# Editing a minibinder against a Bacillota HD domain-containing protein

The target was an HD domain-containing protein from Bacillota.

Target sequence: MDRDLLVSGAILHDIGKIEEYNIGTDIDFTDEGRLLGHIILGVRLLEKYINKRPDFPEELRIKLLHMVVSHHGRYEWQSPKRPKFLEAAILHYLDLIDAEVDIFSSAVESRENPDDHWTSWVKGLERYIFCK

Starting minibinder: SRAKELRDAIMTLDVVIEMAQDKRAESRAEPQSLRIRAKIAIYSSMISPLRSMKAQVQAELANQ

Folding the sequences together gives this model.
């Protein structure tokens, strides 16, 4: 496994997300983000900067682009491709872990009474979450 | 080879650092608001760790 490739893919994925939506008080996508999606816009951005470097290795370019287009992992999660090599698959699972940690943490913190041992129904997890 | 992996990592980090620098410059040119200042802070906080990561990769490559 190429750990540096995995870290590189993770960094590139995060930069693309920052470009795609408003960071401020609202979580609203731009018109371009709503019409094209952050994966497509991320590919476009990465290609723009890679193309400035004629010495950029072609094999590396294709691997990085694949990691961007496959990091959602599943077609039903709007991933244009499923991961085709180990580092891309690991990146997908790291994103999934981060997303679920955020859902769990947000549900626990959103309780009206912090002394409650259970959250309200968490739609994204389809269950109640234990807080003790 | 490990040396190739490290050279590829340097090439990739250079792309990411340039991208972050350009995005920060674009934000600095916009009318300043709380949202835009937050963007600038985010890109600024990314560039230094990316440079540090590149230096670590360069040092490891030099030992190959």
């Amino acid at each position: 496994m190429d750990r540096d490739l995995l870290v590189s893919g993770a960094i590139l994925h995060d930069i693309g997300k920052i470009e795609e939506y408003n960071i401020g008080t609202d979580i609203d996508f731009t018109d371009e983000g709503r019409l094209l999606g952050h994966i497509i816009l991320g590919v476009r951005l990465l290609e723009k900067y890679i193309n400035k470097r004629p010495d950029f290795p072609e094999e590396l370019r294709i691997k990085l682009l694949h990691m961007v287009v496959s990091h959602h992992g599943r077609y039903e999660w709007q991933s244009p491709k499923r991961p085709k090599f180990l580092e891309a698959a690991i990146l997908h699972y790291l994103d999934l872990i981060d997303a679920e940690v955020d859902i769990f943490s947000s549900a626990v913190e959103s309780r009206e009474n912090p002394d409650d041992h259970w959250t309200s129904w968490v739609k994204g997890l389809e269950r109640y979450i234990f807080c003790k | 080879s490990r040396a190739k992996e490290l050279r590829d990592a340097i090439m990739t980090l250079d792309v990411v650092i340039e991208m972050a620098q350009d995005k920060r410059a674009e934000s600095r040119a916009e009318p300043q608001s709380l949202r835009i200042r937050a963007k600038i802070a985010i890109y600024s906080s990314m560039i230094s760790p990316l440079r540090s990561m590149k230096a670590q990769v360069q040092a490891e490559l030099a030992n190959q």

All structures and binding effects described here were computed, and experiments would be needed to confirm them.

## Variant 1: D8N

Asp8, in the binder's first helix, rested against target Leu60. When D8N was introduced into the starting design, predicted binding improved, and this variant became the current lead.

Asn8 kept the Leu60 contact. Binder Lys4 gained a salt bridge to target Glu59, while binder Lys23 lost some packing. A neutral amide probably suited the hydrophobic leucine better than a carboxylate did.

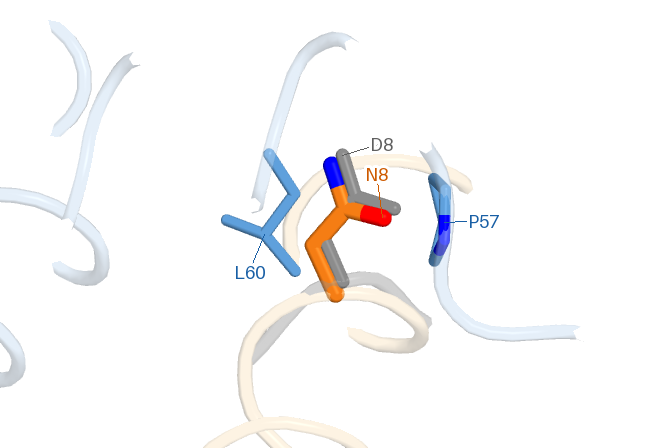
D8N near target Pro57 and Leu60, with the old side chain gray, the new one orange and target residues blue. Throughout, dashed lines are the polar contacts of just the one model drawn; the text goes by what most predictions agree on, which may be fewer bonds.

## Variant 2: E5A

Glu5, in the first helix, lay against target Asp2 and near Asp4, both negatively charged like itself. E5A amounted to a downgrade in predicted binding and was dropped.

Ala5 hardly reached either aspartate. The packing of the longer side chain may have been worth more than relief from charge repulsion.

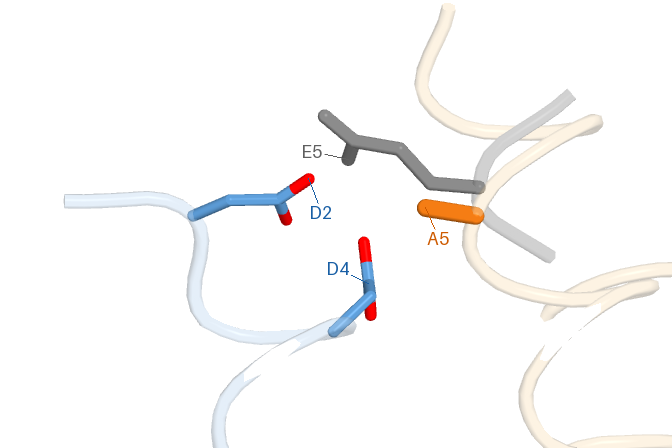
E5A with target Asp2 and Asp4.

## Variant 3: M11L + R35K

Met11, in the first helix, touched target Asp55, Phe56 and Pro57. Arg35, in the second, hydrogen-bonded to target Asn22 and the Ile23 backbone. For this pair, the model expected binding to hold, and the current lead stayed.

Leu11 retained Phe56 and Pro57, while Lys35 lay against Asn22 and Ile23 without the hydrogen bonds. Both edits preserved the side chain's general character, which may explain the tolerance.

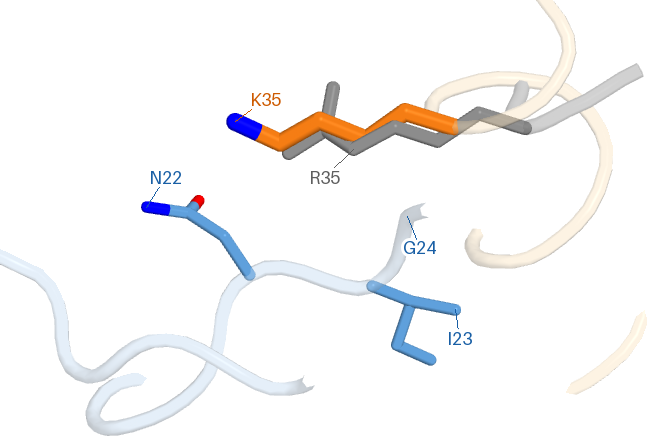
R35K with target Asn22, Ile23 and Gly24.

## Variant 4: D14S + M46L

Asp14, in the first helix, made a backbone hydrogen bond with target Arg53. Met46, in the second, had no consistent partner. The bottom line was poorer predicted binding, and neither edit was kept.

Ser14 only grazed Arg53, and Leu46 only grazed target Ile18. The salt bridge from binder Arg2 to target Asp4 also disappeared. This variant alone could not show which edit was responsible.

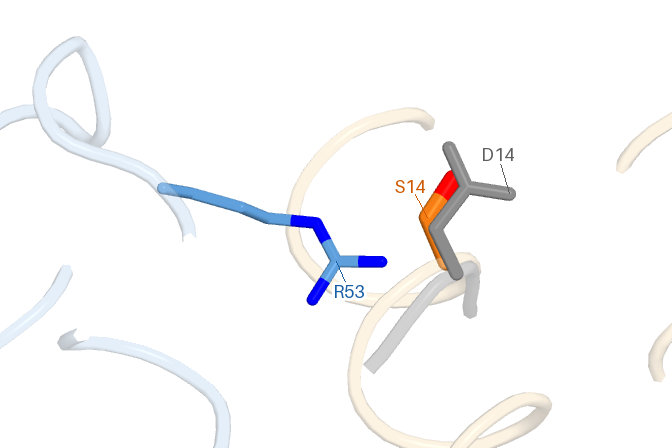
D14S with target Arg53.

## Variant 5: K23Q

Lys23, in the first helix, formed a salt bridge with target Glu19. After K23Q, predicted affinity was higher, and the edit joined D8N in the current lead.

Gln23 leaned on target Leu45 and hydrogen-bonded to Tyr49. Binder Val15 gained contacts with target Tyr49 and Ile50, and binder Glu26 paired with target Lys48. Trading one salt bridge for a neutral, polar side chain apparently seated the binder better along this target helix.

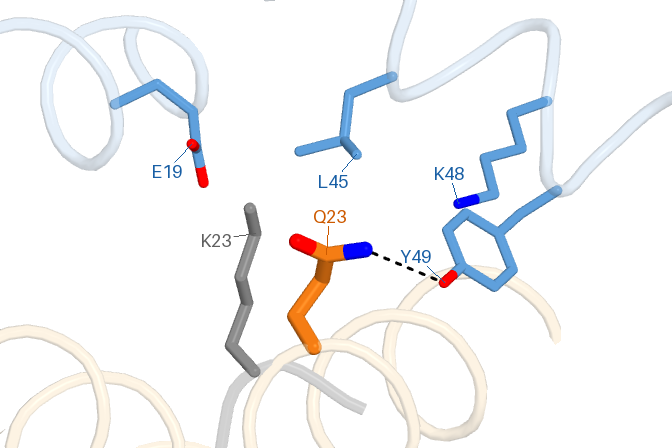
K23Q with target Glu19, Leu45, Lys48 and Tyr49.

## Variant 6: I42P + M46Q

In the second helix, Ile42 sat against target Ile18, which binder Met46 just brushed. Computationally, the double variant bound less favorably than the current lead and was set aside.

Neither new residue held a lasting contact. The binder moved on the target, and its Val15 lost target Tyr49 and Ile50. Proline can disrupt a helix and glutamine is a poor match for a hydrophobic patch, so either could have contributed.

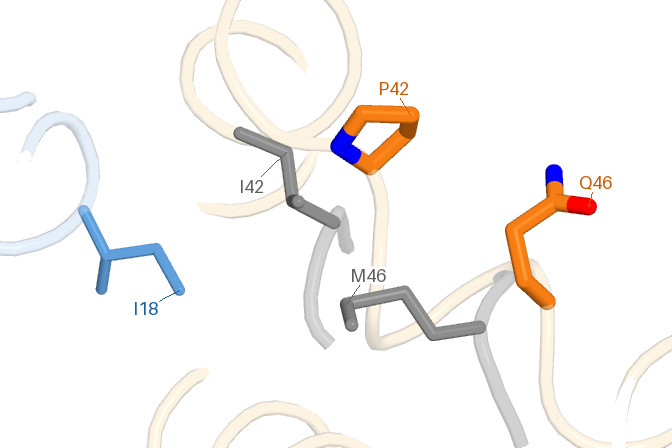
I42P + M46Q with target Ile18.

## Variant 7: A38E + M53F

Ala38 touched target Ile23, and Met53 touched target Ile11, both from the second helix. When these edits entered the current lead, modelled binding weakened, so they were discarded.

Glu38 made no stable contact, and Phe53 met target Val7 in place of Ile11. A charge beside Ile23 or a rigid ring near Ile11 may have fitted poorly, but the effects were not separated.

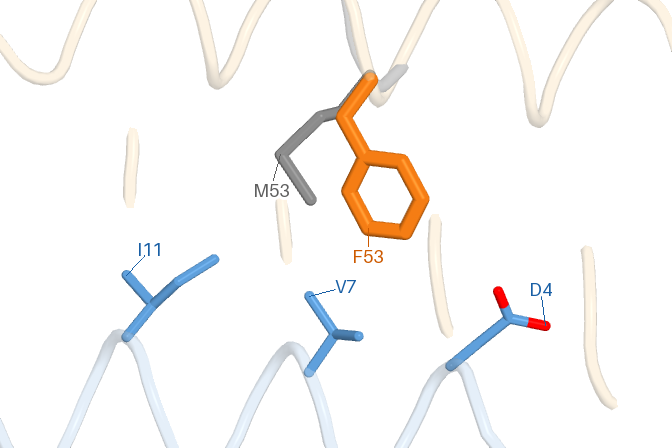
M53F with target Asp4, Val7 and Ile11.

## Variant 8: Y43H

Tyr43, in the second helix, lay against target Ile18. Y43H was a large downgrade in predicted binding and was rejected.

His43 turned to target Asn22, touching it and forming a hydrogen bond. The binder settled differently, and its Arg2, Glu5 and Ala9 lost their earlier contacts with target Asp2 and Asp4. The smaller, more polar ring probably could not replace tyrosine as a hydrophobic anchor.

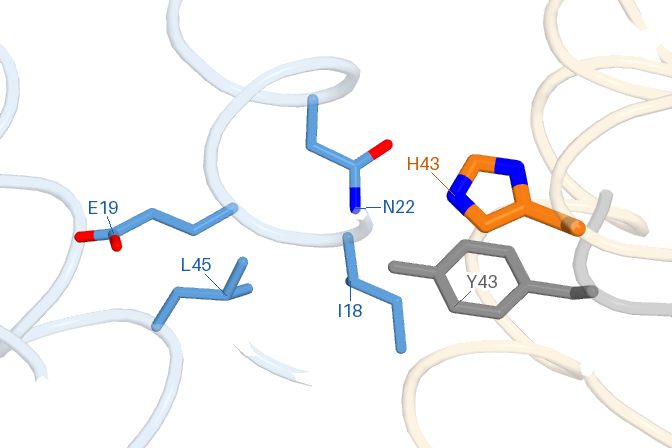
Y43H with target Ile18, Glu19, Asn22 and Leu45.

## Variant 9: E18S

Glu18, in the first helix, touched target Tyr49 and formed salt bridges with Lys52 and Arg53. For E18S, the model expected binding to stay level, leaving the current lead in place.

Ser18 made just a hydrogen bond to Arg53. The salt bridges seemed to add little, as often happens when water competes for charged groups.

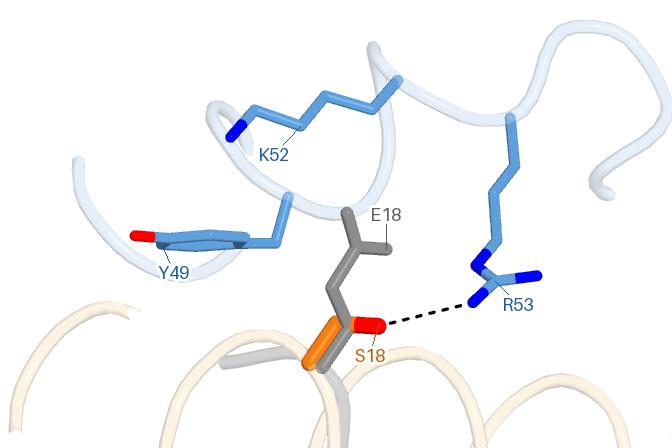
E18S with target Tyr49, Lys52 and Arg53.

## Variant 10: E18K + E26F

Binder Glu18 contacted target Tyr49, Lys52 and Arg53, while Glu26, farther along the helix, paired with target Lys48. The result was much poorer predicted binding, and the pair was abandoned.

Lys18 kept only Tyr49, and Phe26 skimmed Lys48 and Tyr49. Binder Gln23 lost its hydrogen bond to Tyr49. Removing both acids facing this basic stretch may have been too costly, although neither edit was tested alone.

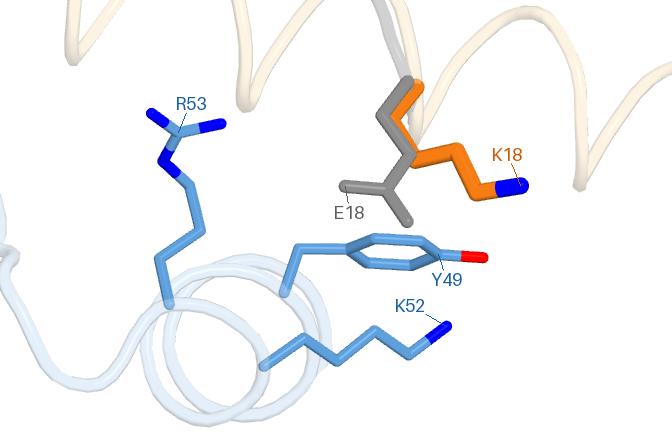
E18K with target Tyr49, Lys52 and Arg53.

## Variant 11: D14A + Y43K

Binder Asp14 had its backbone hydrogen bond with target Arg53, and binder Tyr43 covered target Ile18. After D14A + Y43K, predicted affinity was far lower, and the current lead was retained.

The model could not place this binder reliably, so no new contacts could be read. Losing the aromatic ring was a plausible cause, given Y43H, but D14A could also have mattered.

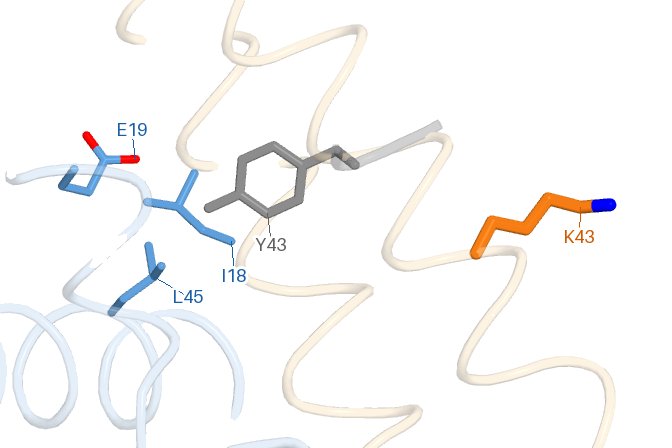
Y43K, laid onto the earlier design's pose, with target Ile18, Glu19 and Leu45.

## Variant 12: R35E + Y43W

In the current lead, binder Arg35 made only glancing contact with target Thr30, and binder Tyr43 rested on target Ile18. Computationally, this variant bound more favorably, and both edits were carried forward.

Trp43 spanned target Ile15, Ile18 and Leu45. Glu35 lay against target Asn22 and Gly24, and binder Leu34 also reached Gly24, though binder Lys39 lost a salt bridge to target Glu19. The larger ring plausibly filled the hydrophobic patch better, but the gain could be credited only to the pair.

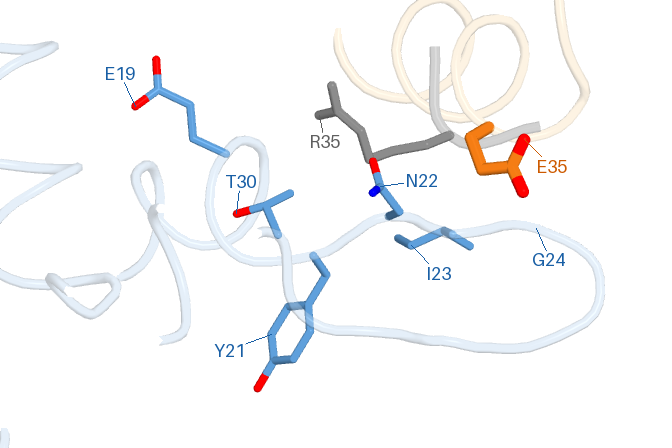
R35E with target Glu19, Tyr21, Asn22, Ile23, Gly24 and Thr30.

## Variant 13: E18R

Binder Glu18 still touched target Tyr49 and paired with Lys52 and Arg53. When E18R was introduced, predicted binding was essentially unchanged, and the edit was not adopted.

Arg18 kept Tyr49 but placed a positive charge near Lys52. Binder Asp14 formed a salt bridge with target Arg53, perhaps compensating. This tolerance suggested that charge reversal at binder position 18 did not by itself explain the E18K + E26F result.

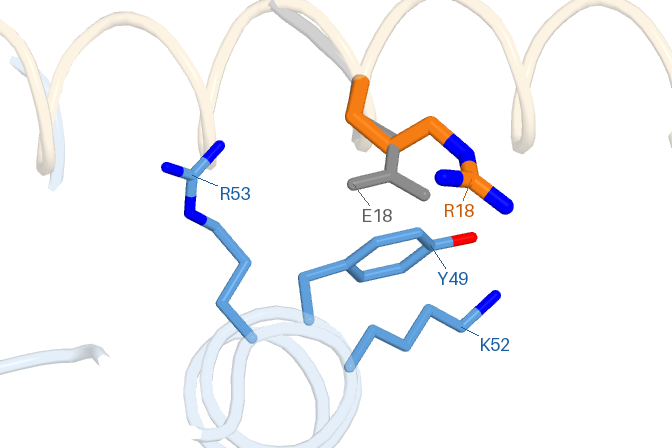
E18R with target Tyr49, Lys52 and Arg53.

## Variant 14: E35D

Binder Glu35 lay against target Asn22 and Gly24. E35D was a neutral edit for predicted binding, so glutamate stayed.

Asp35 kept Asn22 and hydrogen-bonded to the target's Ile23 backbone. Binder Lys39 added hydrogen bonds to the backbone of target Ile18 and Tyr21. These bonds brought no evident benefit, possibly because they merely replaced bonds to water.

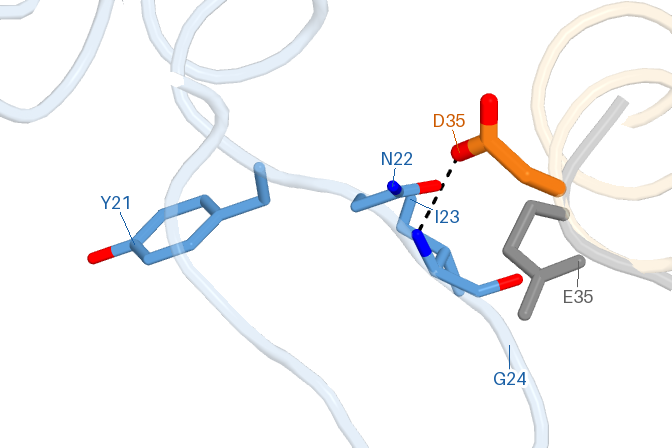
E35D with target Tyr21, Asn22, Ile23 and Gly24.

## Variant 15: M19F

Met19, in the first helix, nestled against target Leu45, Leu46 and Tyr49. For M19F, the model expected binding to fall sharply, and the edit was dropped.

Phe19 reached target Ile15 and Ile18 and kept Leu45 and Tyr49, but lost Leu46. Binder Val15 came away from target Tyr49 and Ile50, and binder Gln23 from target Leu45. The rigid ring probably displaced its neighbours where flexible methionine had fitted among them.

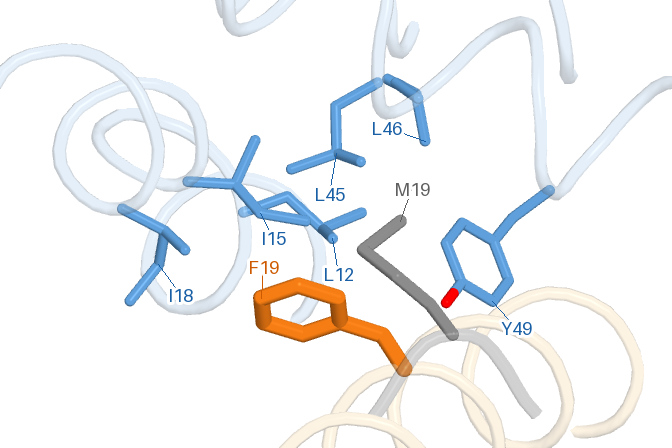
M19F with target Leu12, Ile15, Ile18, Leu45, Leu46 and Tyr49.

## Variant 16: E5I

Binder Glu5 remained against target Asp2 and close to Asp4. The bottom line on E5I was much poorer predicted binding, and the current lead stood.

Ile5 contacted target Val7 instead, and the distant binder Glu35 lost target Asn22 and Gly24. As with alanine, removing the apparent repulsion did not help. A long polar side chain may have suited this spot, though the contacts did not explain the size of the loss.

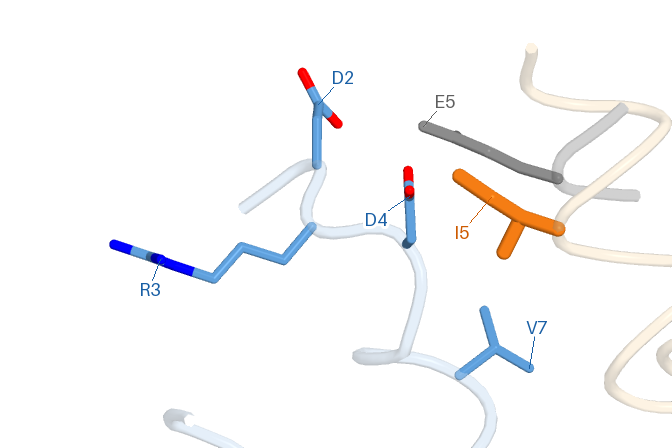
E5I with target Asp2, Arg3, Asp4 and Val7.

## Variant 17: D14S

Binder Asp14 retained its backbone hydrogen bond with target Arg53. After D14S alone, predicted affinity was about the same, and the edit was not kept.

Ser14 scarcely reached Arg53, so the bond appeared dispensable. This pointed to M46L as the likelier liability in D14S + M46L, although that pair had been tested in an earlier design.

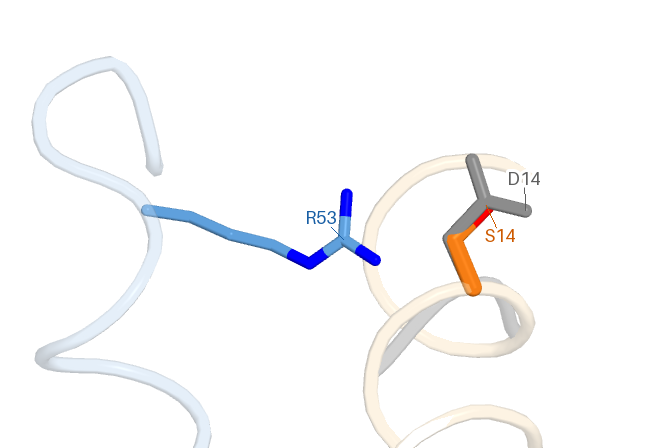
D14S with target Arg53.

## Variant 18: L34V

Leu34, in the second helix, touched Gly24 and Thr25 in a target loop. Computationally, L34V bound comparably to the current lead, which was retained.

The shorter Val34 kept only Gly24, suggesting that the Thr25 contact contributed little.

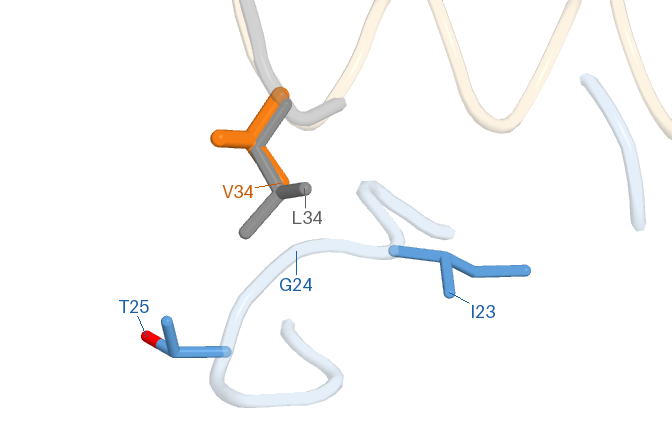
L34V with target Ile23, Gly24 and Thr25.

## The final design

The best design was variant 12, carrying D8N + K23Q + R35E + Y43W. It was predicted to bind far better than the starting design, with a confidently modelled interface.

Final sequence: SRAKELRNAIMTLDVVIEMAQDQRAESRAEPQSLEIRAKIAIWSSMISPLRSMKAQVQAELANQ

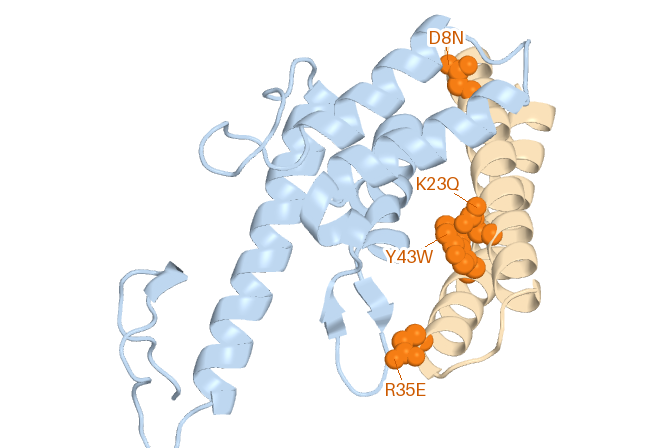
The final complex, with the target pale blue, the binder pale orange and side chains that differ from the start as orange spheres.

## What the target wants from a binder

The predictions favored hydrophobic coverage from both binder helices. From the first, Met11, Val15 and Met19 covered target Leu45, Leu46, Tyr49, Ile50, Phe56 and Pro57. From the second, Ile42, Trp43, Met46, Leu50 and Met53 covered target Ile11, Ile15, Ile18 and Leu45. Binder position 43 did best with a large aromatic side chain, and position 19 preferred flexible methionine to phenylalanine.

Neutral amides were favored at binder position 8, beside target Leu60, and position 23, beside target Leu45 and Tyr49. Position 5 preferred glutamate despite its acidic neighbours. Positions 14, 18, 34 and 35 tolerated the single edits tried there, and extra polar bonds did not reliably raise predicted affinity.

The predictions argued against histidine at binder position 43, phenylalanine at 19, and alanine or isoleucine at 5. With less certainty, because the edits came in pairs, they also disfavored lysine at 43, proline at 42, glutamate at 38, phenylalanine at 53, replacing Met46, and removing Glu18 and Glu26 together.